Substitutions in an antibody Fv against an HPr domain

A methionine near the start of a short helix stands out on the target, an HPr domain-containing protein from Eubacteriales. Side chains from both the heavy and light chains of the starting antibody Fv gather around it. Every structure and outcome here is computed, so each verdict on binding is a prediction, not a measurement.

Target sequence: MKSIMIRLETIEGVKDFVSIMAQFQGNFDLASGRYVVDAKSVMGIFSMDLSRTLELRILETNEEEKEILAALKPFITDMP

Starting design: VH: QITLKESGPTLVKPTQTLTLTCTFSGFSLSTDDGQDSWIRQPPGKALEWLASILGEDMNFYNPSLKSRLTVTKDTSKNQVVLTMTNMDPVDTATYYCARLETGNKNYWGQGTLVTVSS VL: DIQMTQSPSSLSTSVGDRVTITCRASQDIYSVLAWYQQKPGKAPKLLIYDATSLESGVASRFSGSGSGTDFTFTISSLQPEDVATYFCQQHNNNEWTFGQGTKLEIK

Structure prediction before any mutation:
């Protein structure tokens, strides 16, 4: 399992993030502490606390990781 | 404080189109950080989700009713509007609008009873 | 389609009793589940969101647990004002699905 720390902040951030995730095959979880949602679920992500740093978990990695990281660059953070 | 109020006809004839308006007070929809939804409840029965709109243009519909439903948001009037075509007596219900904001603030209108009868 | 099966459909118990209501999803909905309270003639009131998080202003005797497919709502000590219908709601698949509700009464 690989994980990427991201911040979404706003509903427009959620829309853009899910649009990107929809382009990739595989299973992706978005976590905040113990709360986990499907990273492709707009409504599920919307109900999370978007003011916090979130953990994107890559559960299936047949996609090239570098392409995922490049597409998500605007959201990536190393802040806790 | 934010309030939501449903308005529209209380009596509709079969086959007519229902238009319901949810009007927001104490808040401007131009902020757009929210999910606005329509839910109905037939007398004595379970709640049934009809439609949601996230932001200005991300629409979701109950798939069993999708061909009959349209939800729109008019931020200049501070309104979210539901249109439901081809009404039938089984559509008699209390209709609610609701808003979920980021930070999990949740608001419901008081509901409006719509009766569909000849 | 995701179905939510709620049980029991009704419950009659005494003030001070512990109340447990369950919802089961037909497929994994992660923690994307809410619990609502509805009194006659009133709009639903959100009590629990994200399966376990208490909504602001809601009494601490209410709690939620579970993830995936099996979820539990608990009232630790039933009060007279808790007479209502309770139901769960999921939105993991970008559609809302409500449980059919549990009517709670006091003996």
């Amino acid at each position: 399992m690989k994980s990427i720390m991201i911040r979404l902040e706003t509903i427009e951030g959620v829309k853009d993030f899910v649009s990107i995730m929809a382009q990739f095959q595989g299973n992706f979880d978005l976590a905040s502490g113990r709360y986990v949602v499907d990273a492709k679920s707009v409504m599920g992500i919307f109900s999370m606390d978007l003011s916090r740093t979130l953990e994107l978990r890559i559960l299936e990695t047949n996609e090239e990781e570098k392409e995922i990281l490049a597409a998500l660059k605007p959201f990536i953070t190393d802040m806790p | 404080q934010i309030t939501l109020k449903e308005s529209g006809p209380t009596l509709v004839k079969p086959t007519q189109t229902l238009t319901l308006t949810c009007t927001f007070s104490g808040f401007s929809l131009s902020t757009d950080d929210g999910q606005d939804s329509w839910i109905r409840q037939p007398p004595g029965k379970a709640l049934e989700w009809l439609a949601s709109i996230l932001g200005e243009d991300m629409n979701f519909y109950n798939p069993s009713l999708k061909s009959r439903l349209t939800v729109t948001k008019d931020t200049s009037k501070n309104q979210v509007v539901l249109t439901m075509t081809n009404m039938d007596p089984v559509d008699t219900a209390t209709y609610y609008c609701a808003r979920l904001e980021t930070g999990n603030k949740n608001y419901w209108g008081q509901g409006t009873l719509v009766t569909v009868s000849s | 389609d995701i179905q939510m099966t709620q049980s029991p459909s009704s419950l009659s118990t005494s003030v001070g009793d512990r109340v447990t209501i369950t919802c089961r999803a037909s497929q994994d909905i992660y923690s994307v589940l809410a619990w609502y309270q509805q009194k006659p003639g009133k709009a639903p009131k959100l009590l629990i969101y994200d399966a376990t998080s208490l909504e602001s202003g809601v009494a601490s005797r209410f709690s939620g647990s579970g993830s995936g497919t099996d979820f539990t709502f608990t009232i630790s000590s039933l009060q007279p004002e808790d007479v209502a219908t309770y139901f769960c709601q999921q939105h993991n698949n970008n559609e809302w699905t409500f449980g059919q509700g549990t009517k709670l009464e006091i003996k």

Numbering runs sequentially along each chain, not by an antibody scheme, and the methionine is target M43. Binder residues are marked heavy or light. Each round starts from the parent, the best design so far.

Round 1 pairs heavy N104->V with light S53->T. The asparagine only grazes target S47, while the serine hydrogen-bonds to target Y35. Per the model, the pair probably leaves recognition about the same, and the parent stays. Valine finds no lasting contact, and threonine keeps the hydrogen bond, presumably because it also has a hydroxyl.

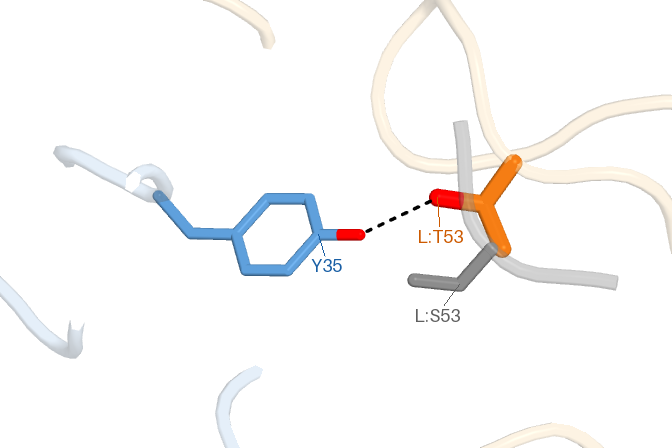
Light S53->T beside target Y35, with the old side chain gray, the new one orange and the target blue. Only one of the repeated predictions is pictured each time, with dashes for its possible hydrogen bonds; a bond that most other predictions lack is treated as absent in the text.

Round 2 makes heavy Q35->L and heavy G103->A. The glutamine, in CDR-H1, rests against target M43 and F46; the glycine, in CDR-H3, has no stable contact. With both substitutions in the sequence, predicted affinity is higher, and this becomes the parent. Leucine touches the same two residues, the alanine backbone hydrogen-bonds to that of target M48, and heavy T102 reaches target L50. Leucine plausibly suits its nonpolar neighbors and alanine may steady the loop, but their shares cannot be separated.

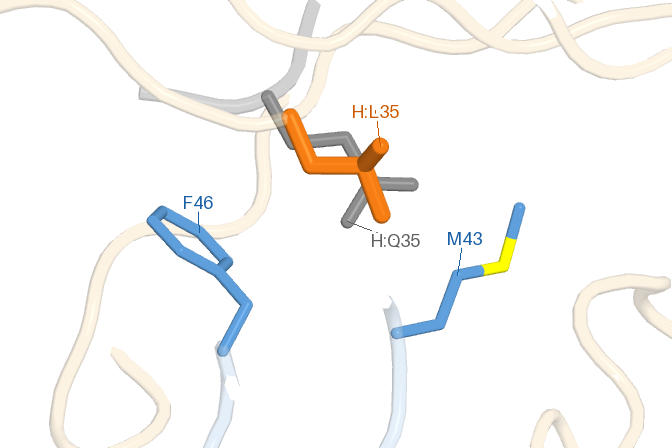
Heavy Q35->L with target M43 and F46.

Round 3 brings light S31->T and light N94->D. The serine brushes target Y35 and V36. The asparagine, in CDR-L3, touches target S41 and V42 and hydrogen-bonds to the V42 and M43 backbone. After these substitutions, computed affinity is higher, and both carry forward. Threonine hydrogen-bonds to the backbone of target V36, while aspartate keeps the asparagine's bonds and adds one to target S41. Exposed amides at the start of a helix generally welcome negative charge, although either substitution could explain the gain.

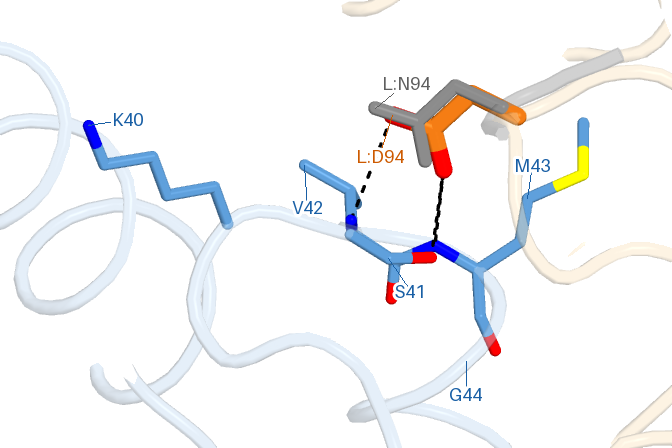
Light N94->D with target K40 through G44.

Round 4 tries heavy G34->Y and heavy G55->E. The first glycine skims target I11 and F46, the second target K15. Modeled affinity decreases relative to the parent, which is kept. Tyrosine only grazes target F46. Glutamate forms a salt bridge with target K15 but sits near target E12, and heavy N104 loses its hold on target S47. Repulsion and the disturbed loop may outweigh the new bridge.

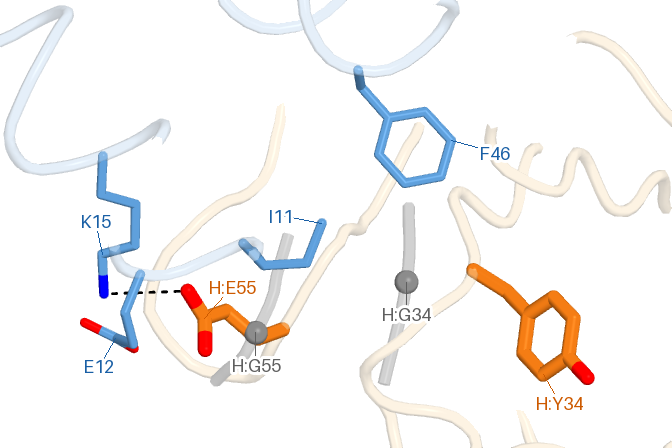
Heavy G55->E and G34->Y with target I11, E12, K15 and F46.

Round 5 makes light T31->N and light V32->N in CDR-L1. The threonine bonds to the backbone of target V36, and the valine leans on target V37. Per the model, the pair probably impairs recognition severely, and it is dropped. Light N31 touches target Y35 and light N32 bonds to the target V36 backbone, but the backbone pairing there is gone, as is that of heavy A103. Losing both pairings may explain the size of the fall.

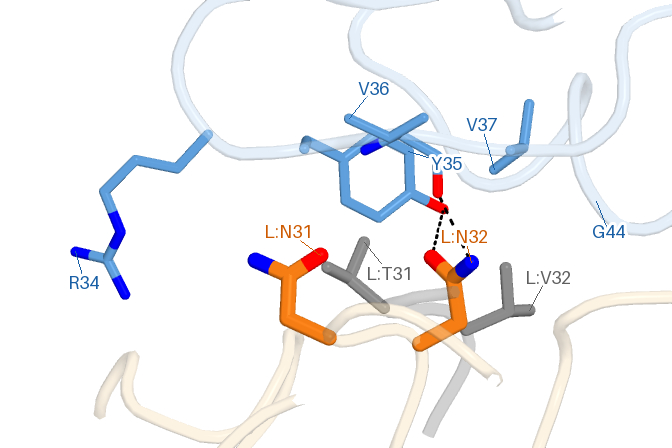
Light T31->N and V32->N with target R34 through V37 and G44.

Round 6 combines heavy L35->D with light Y30->S. The leucine contacts target M43 and F46; the tyrosine hydrogen-bonds to target D29 and lies across V36, V37 and D38. Once both are in place, affinity is expected to be lower, so the parent stands. Aspartate retains only target F46, and serine only target V36. Both a charge beside nonpolar residues and reduced coverage of the strand are plausible costs.

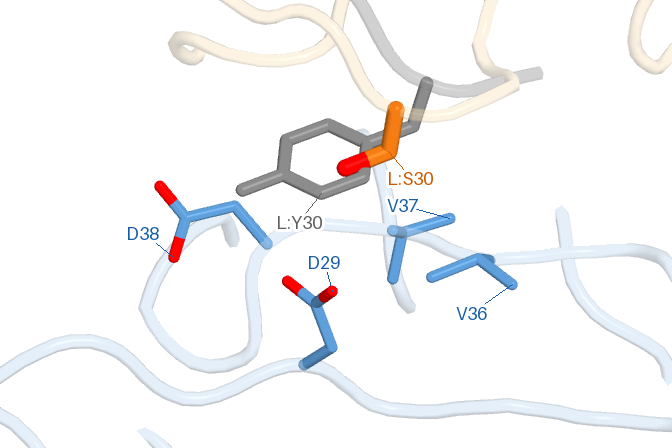
Light Y30->S with target D29, V36, V37 and D38.

Round 7 tests light Y30->R with light H91->D. The tyrosine again starts against target D29 and the strand; the histidine touches target M43 and hydrogen-bonds to S47. Afterward, predicted affinity is about the same, and neither is kept. Arginine forms a salt bridge with target D29, but aspartate lacks the histidine's hydrogen bond, and heavy A103 loses its backbone bonds. A gain and a loss may be cancelling.

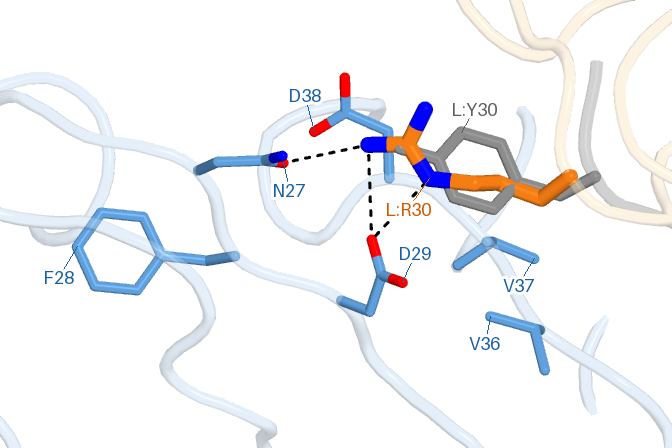
Light Y30->R with target D29, V36, V37 and their neighbors.

Round 8 makes heavy L100->I alone, where the CDR-H3 leucine rests on target S47. Computed affinity roughly matches that of the parent, which remains. Isoleucine makes only glancing contact with target F46 and S47, suggesting that the leucine's exact shape matters little.

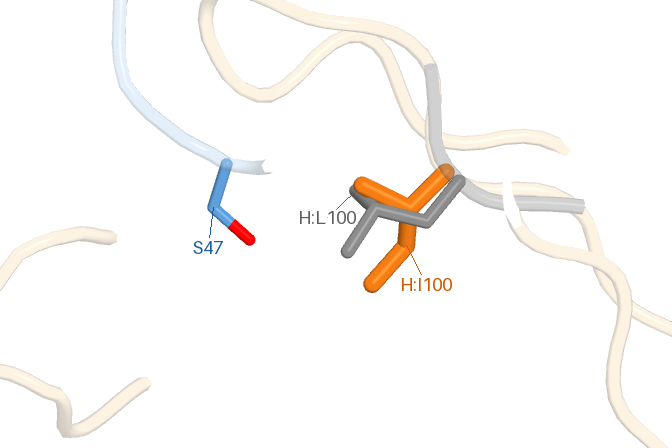
Heavy L100->I with target S47.

Round 9 pairs heavy L54->I with light S53->Y. The leucine, in CDR-H2, touches target I11, K15 and F46, and its backbone bonds to K15. The serine bonds to target Y35. Per the model, the pair probably impairs recognition, and it is set aside. Isoleucine loses target K15, tyrosine shifts to target R34, and heavy M58 leaves target V42. Either the altered branching or the added bulk could be responsible.

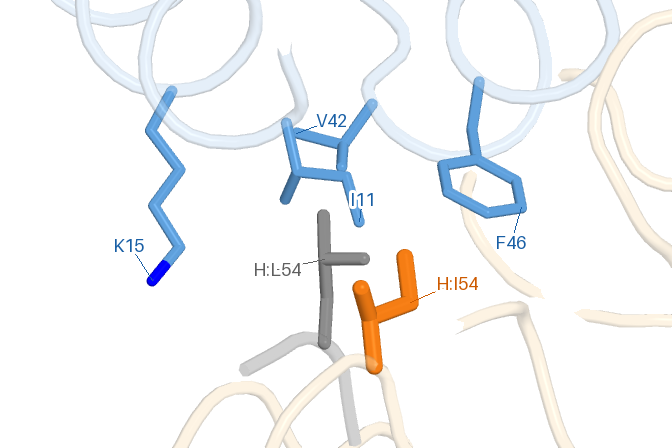
Heavy L54->I with target I11, K15, V42 and F46.

Round 10 makes light D94->T, replacing the aspartate that hydrogen-bonds to target S41 and the V42 and M43 backbone. With threonine in the sequence, predicted affinity is far lower, and the parent stays. Threonine merely brushes target M43, and light T31 loses its bonds to target V36. This lone substitution shows that the position matters in the model, probably because one hydroxyl cannot replace the carboxylate's network.

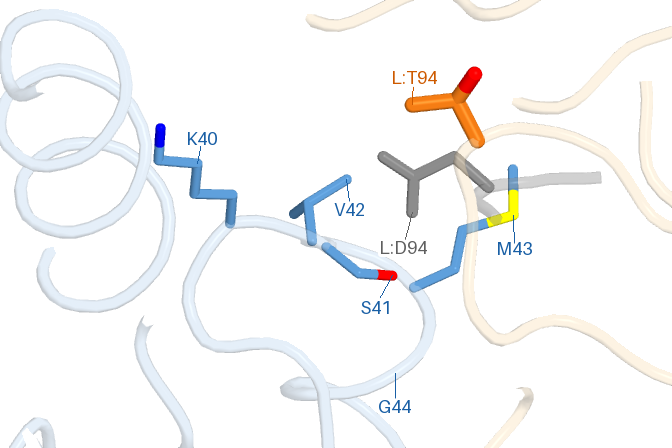
Light D94->T with target K40 through G44.

Round 11 combines heavy E101->M with light D94->F. The glutamate hardly reaches target F46, while the aspartate grips the start of the helix. After the pair, computed affinity is far lower, and it is discarded. The model cannot place the binder reliably, so there are no new contacts to interpret. Loss of the aspartate's hydrogen bonds is a reasonable suspect.

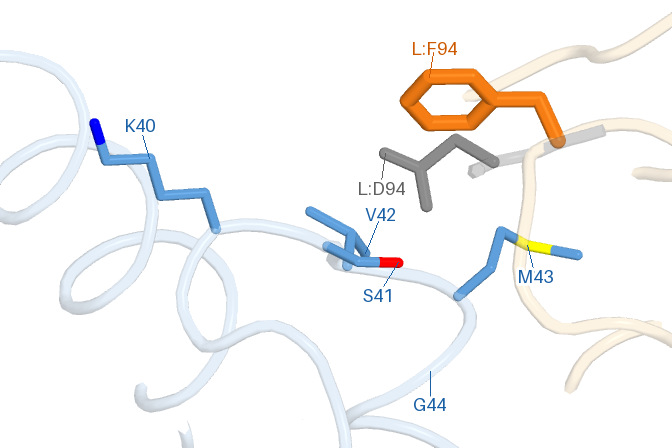
Light D94->F with target K40 through G44.

Round 12 tries heavy L35->E and light D94->N. The leucine sits against target M43 and F46, the aspartate against target S41 through M43. Predicted affinity decreases relative to the parent, which is retained. Glutamate keeps both of the leucine's contacts; asparagine keeps the backbone bonds but loses target S41. Heavy A103 and N104 also lose backbone bonds. The cost may come from charging a nonpolar patch, weakening the helix grip, or both.

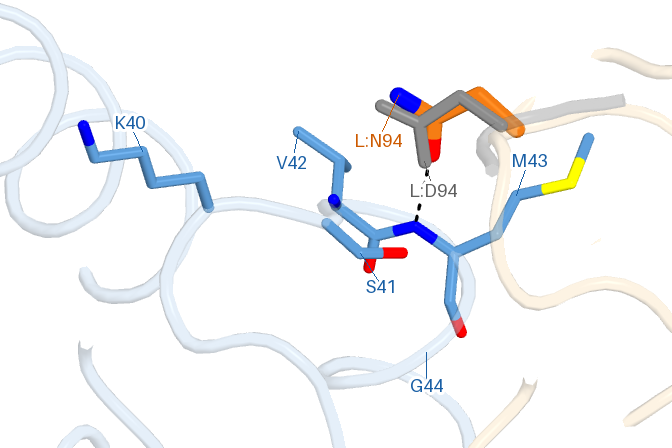
Light D94->N with target K40 through G44.

Round 13 makes heavy T102->I and light D94->W. The threonine contacts target F46 and L50, and the aspartate bonds to target S41, V42 and M43. Per the model, the pair probably impairs recognition greatly, so the parent continues. No trustworthy arrangement of the complex emerges. Tryptophan likely cannot stand in for aspartate, and the isoleucine's own effect is unknown.

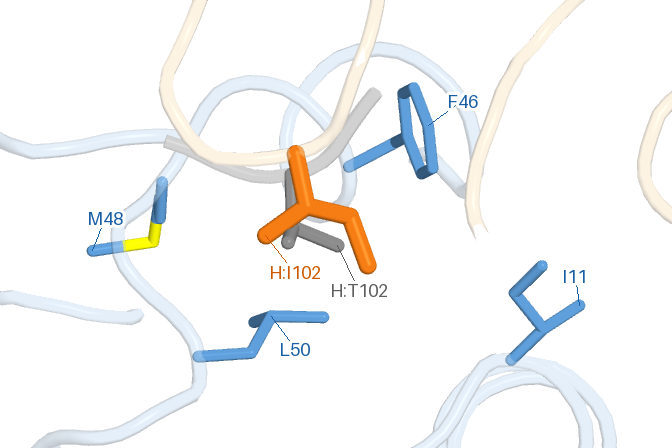
Heavy T102->I with target I11, F46, M48 and L50.

Round 14 makes light Y30->K alone. The tyrosine hydrogen-bonds to target D29 and covers V36 through D38. Once lysine is in the sequence, affinity is predicted to be higher, making this the parent. Lysine forms a salt bridge with target D29 while still lying on V36 and V37, and heavy W49 now touches target M43. A long, positive side chain seems to supply both packing and charge pairing, as arginine may have done in round 7.

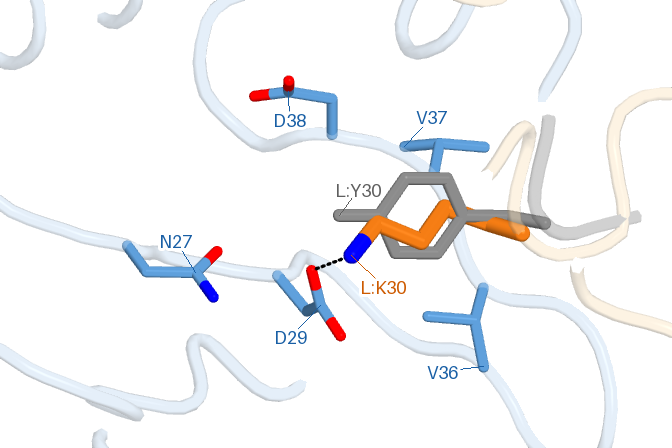
Light Y30->K with target N27, D29 and V36 through D38.

Round 15 pairs heavy M58->L with light K30->N. The methionine touches target K15 and V42; the lysine bridges to target D29. After these substitutions, modeled affinity is lower, and the parent holds. Leucine keeps the methionine's contacts, while asparagine offers target D29 only a hydrogen bond. The lost salt bridge is the likelier cause, though it is not tested alone.

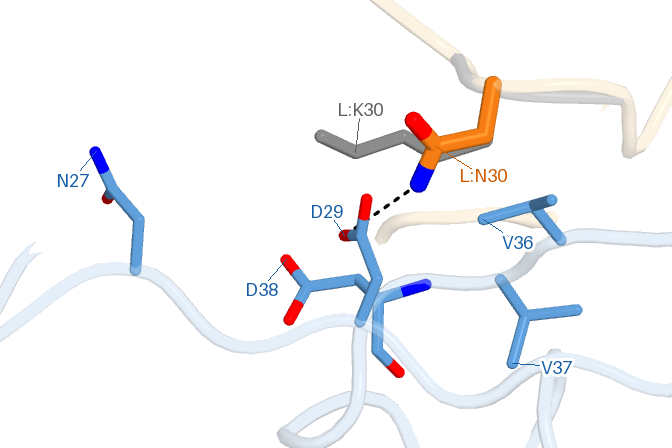
Light K30->N with target N27, D29 and V36 through D38.

The best design comes from round 14 and is predicted to bind far better than the start. It carries heavy Q35->L and G103->A, with light Y30->K, S31->T and N94->D.

Final design: VH: QITLKESGPTLVKPTQTLTLTCTFSGFSLSTDDGLDSWIRQPPGKALEWLASILGEDMNFYNPSLKSRLTVTKDTSKNQVVLTMTNMDPVDTATYYCARLETANKNYWGQGTLVTVSS VL: DIQMTQSPSSLSTSVGDRVTITCRASQDIKTVLAWYQQKPGKAPKLLIYDATSLESGVASRFSGSGSGTDFTFTISSLQPEDVATYFCQQHNNDEWTFGQGTKLEIK

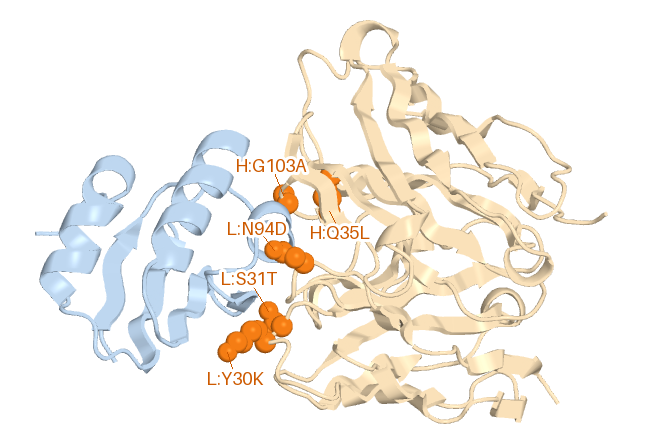
The final complex, with the target pale blue, the binder pale orange and side chains that differ from the start as orange spheres.

The predictions favor a binder that surrounds target M43 and F46 with nonpolar side chains, such as heavy L35, L54 and F60 and light W96. They favor aspartate at light 94 to meet the start of the helix, and a long, positive side chain at light 30 to pair with target D29; single substitutions support both choices. Backbone hydrogen bonds from light T31 and heavy A103 also appear useful, though that evidence comes from paired changes.

The predictions disfavor threonine at light 94. Less certainly, because they were tried in pairs, they also disfavor aromatic rings there, acids at heavy 35, short neutral residues at light 30, and asparagines at light 31 and 32.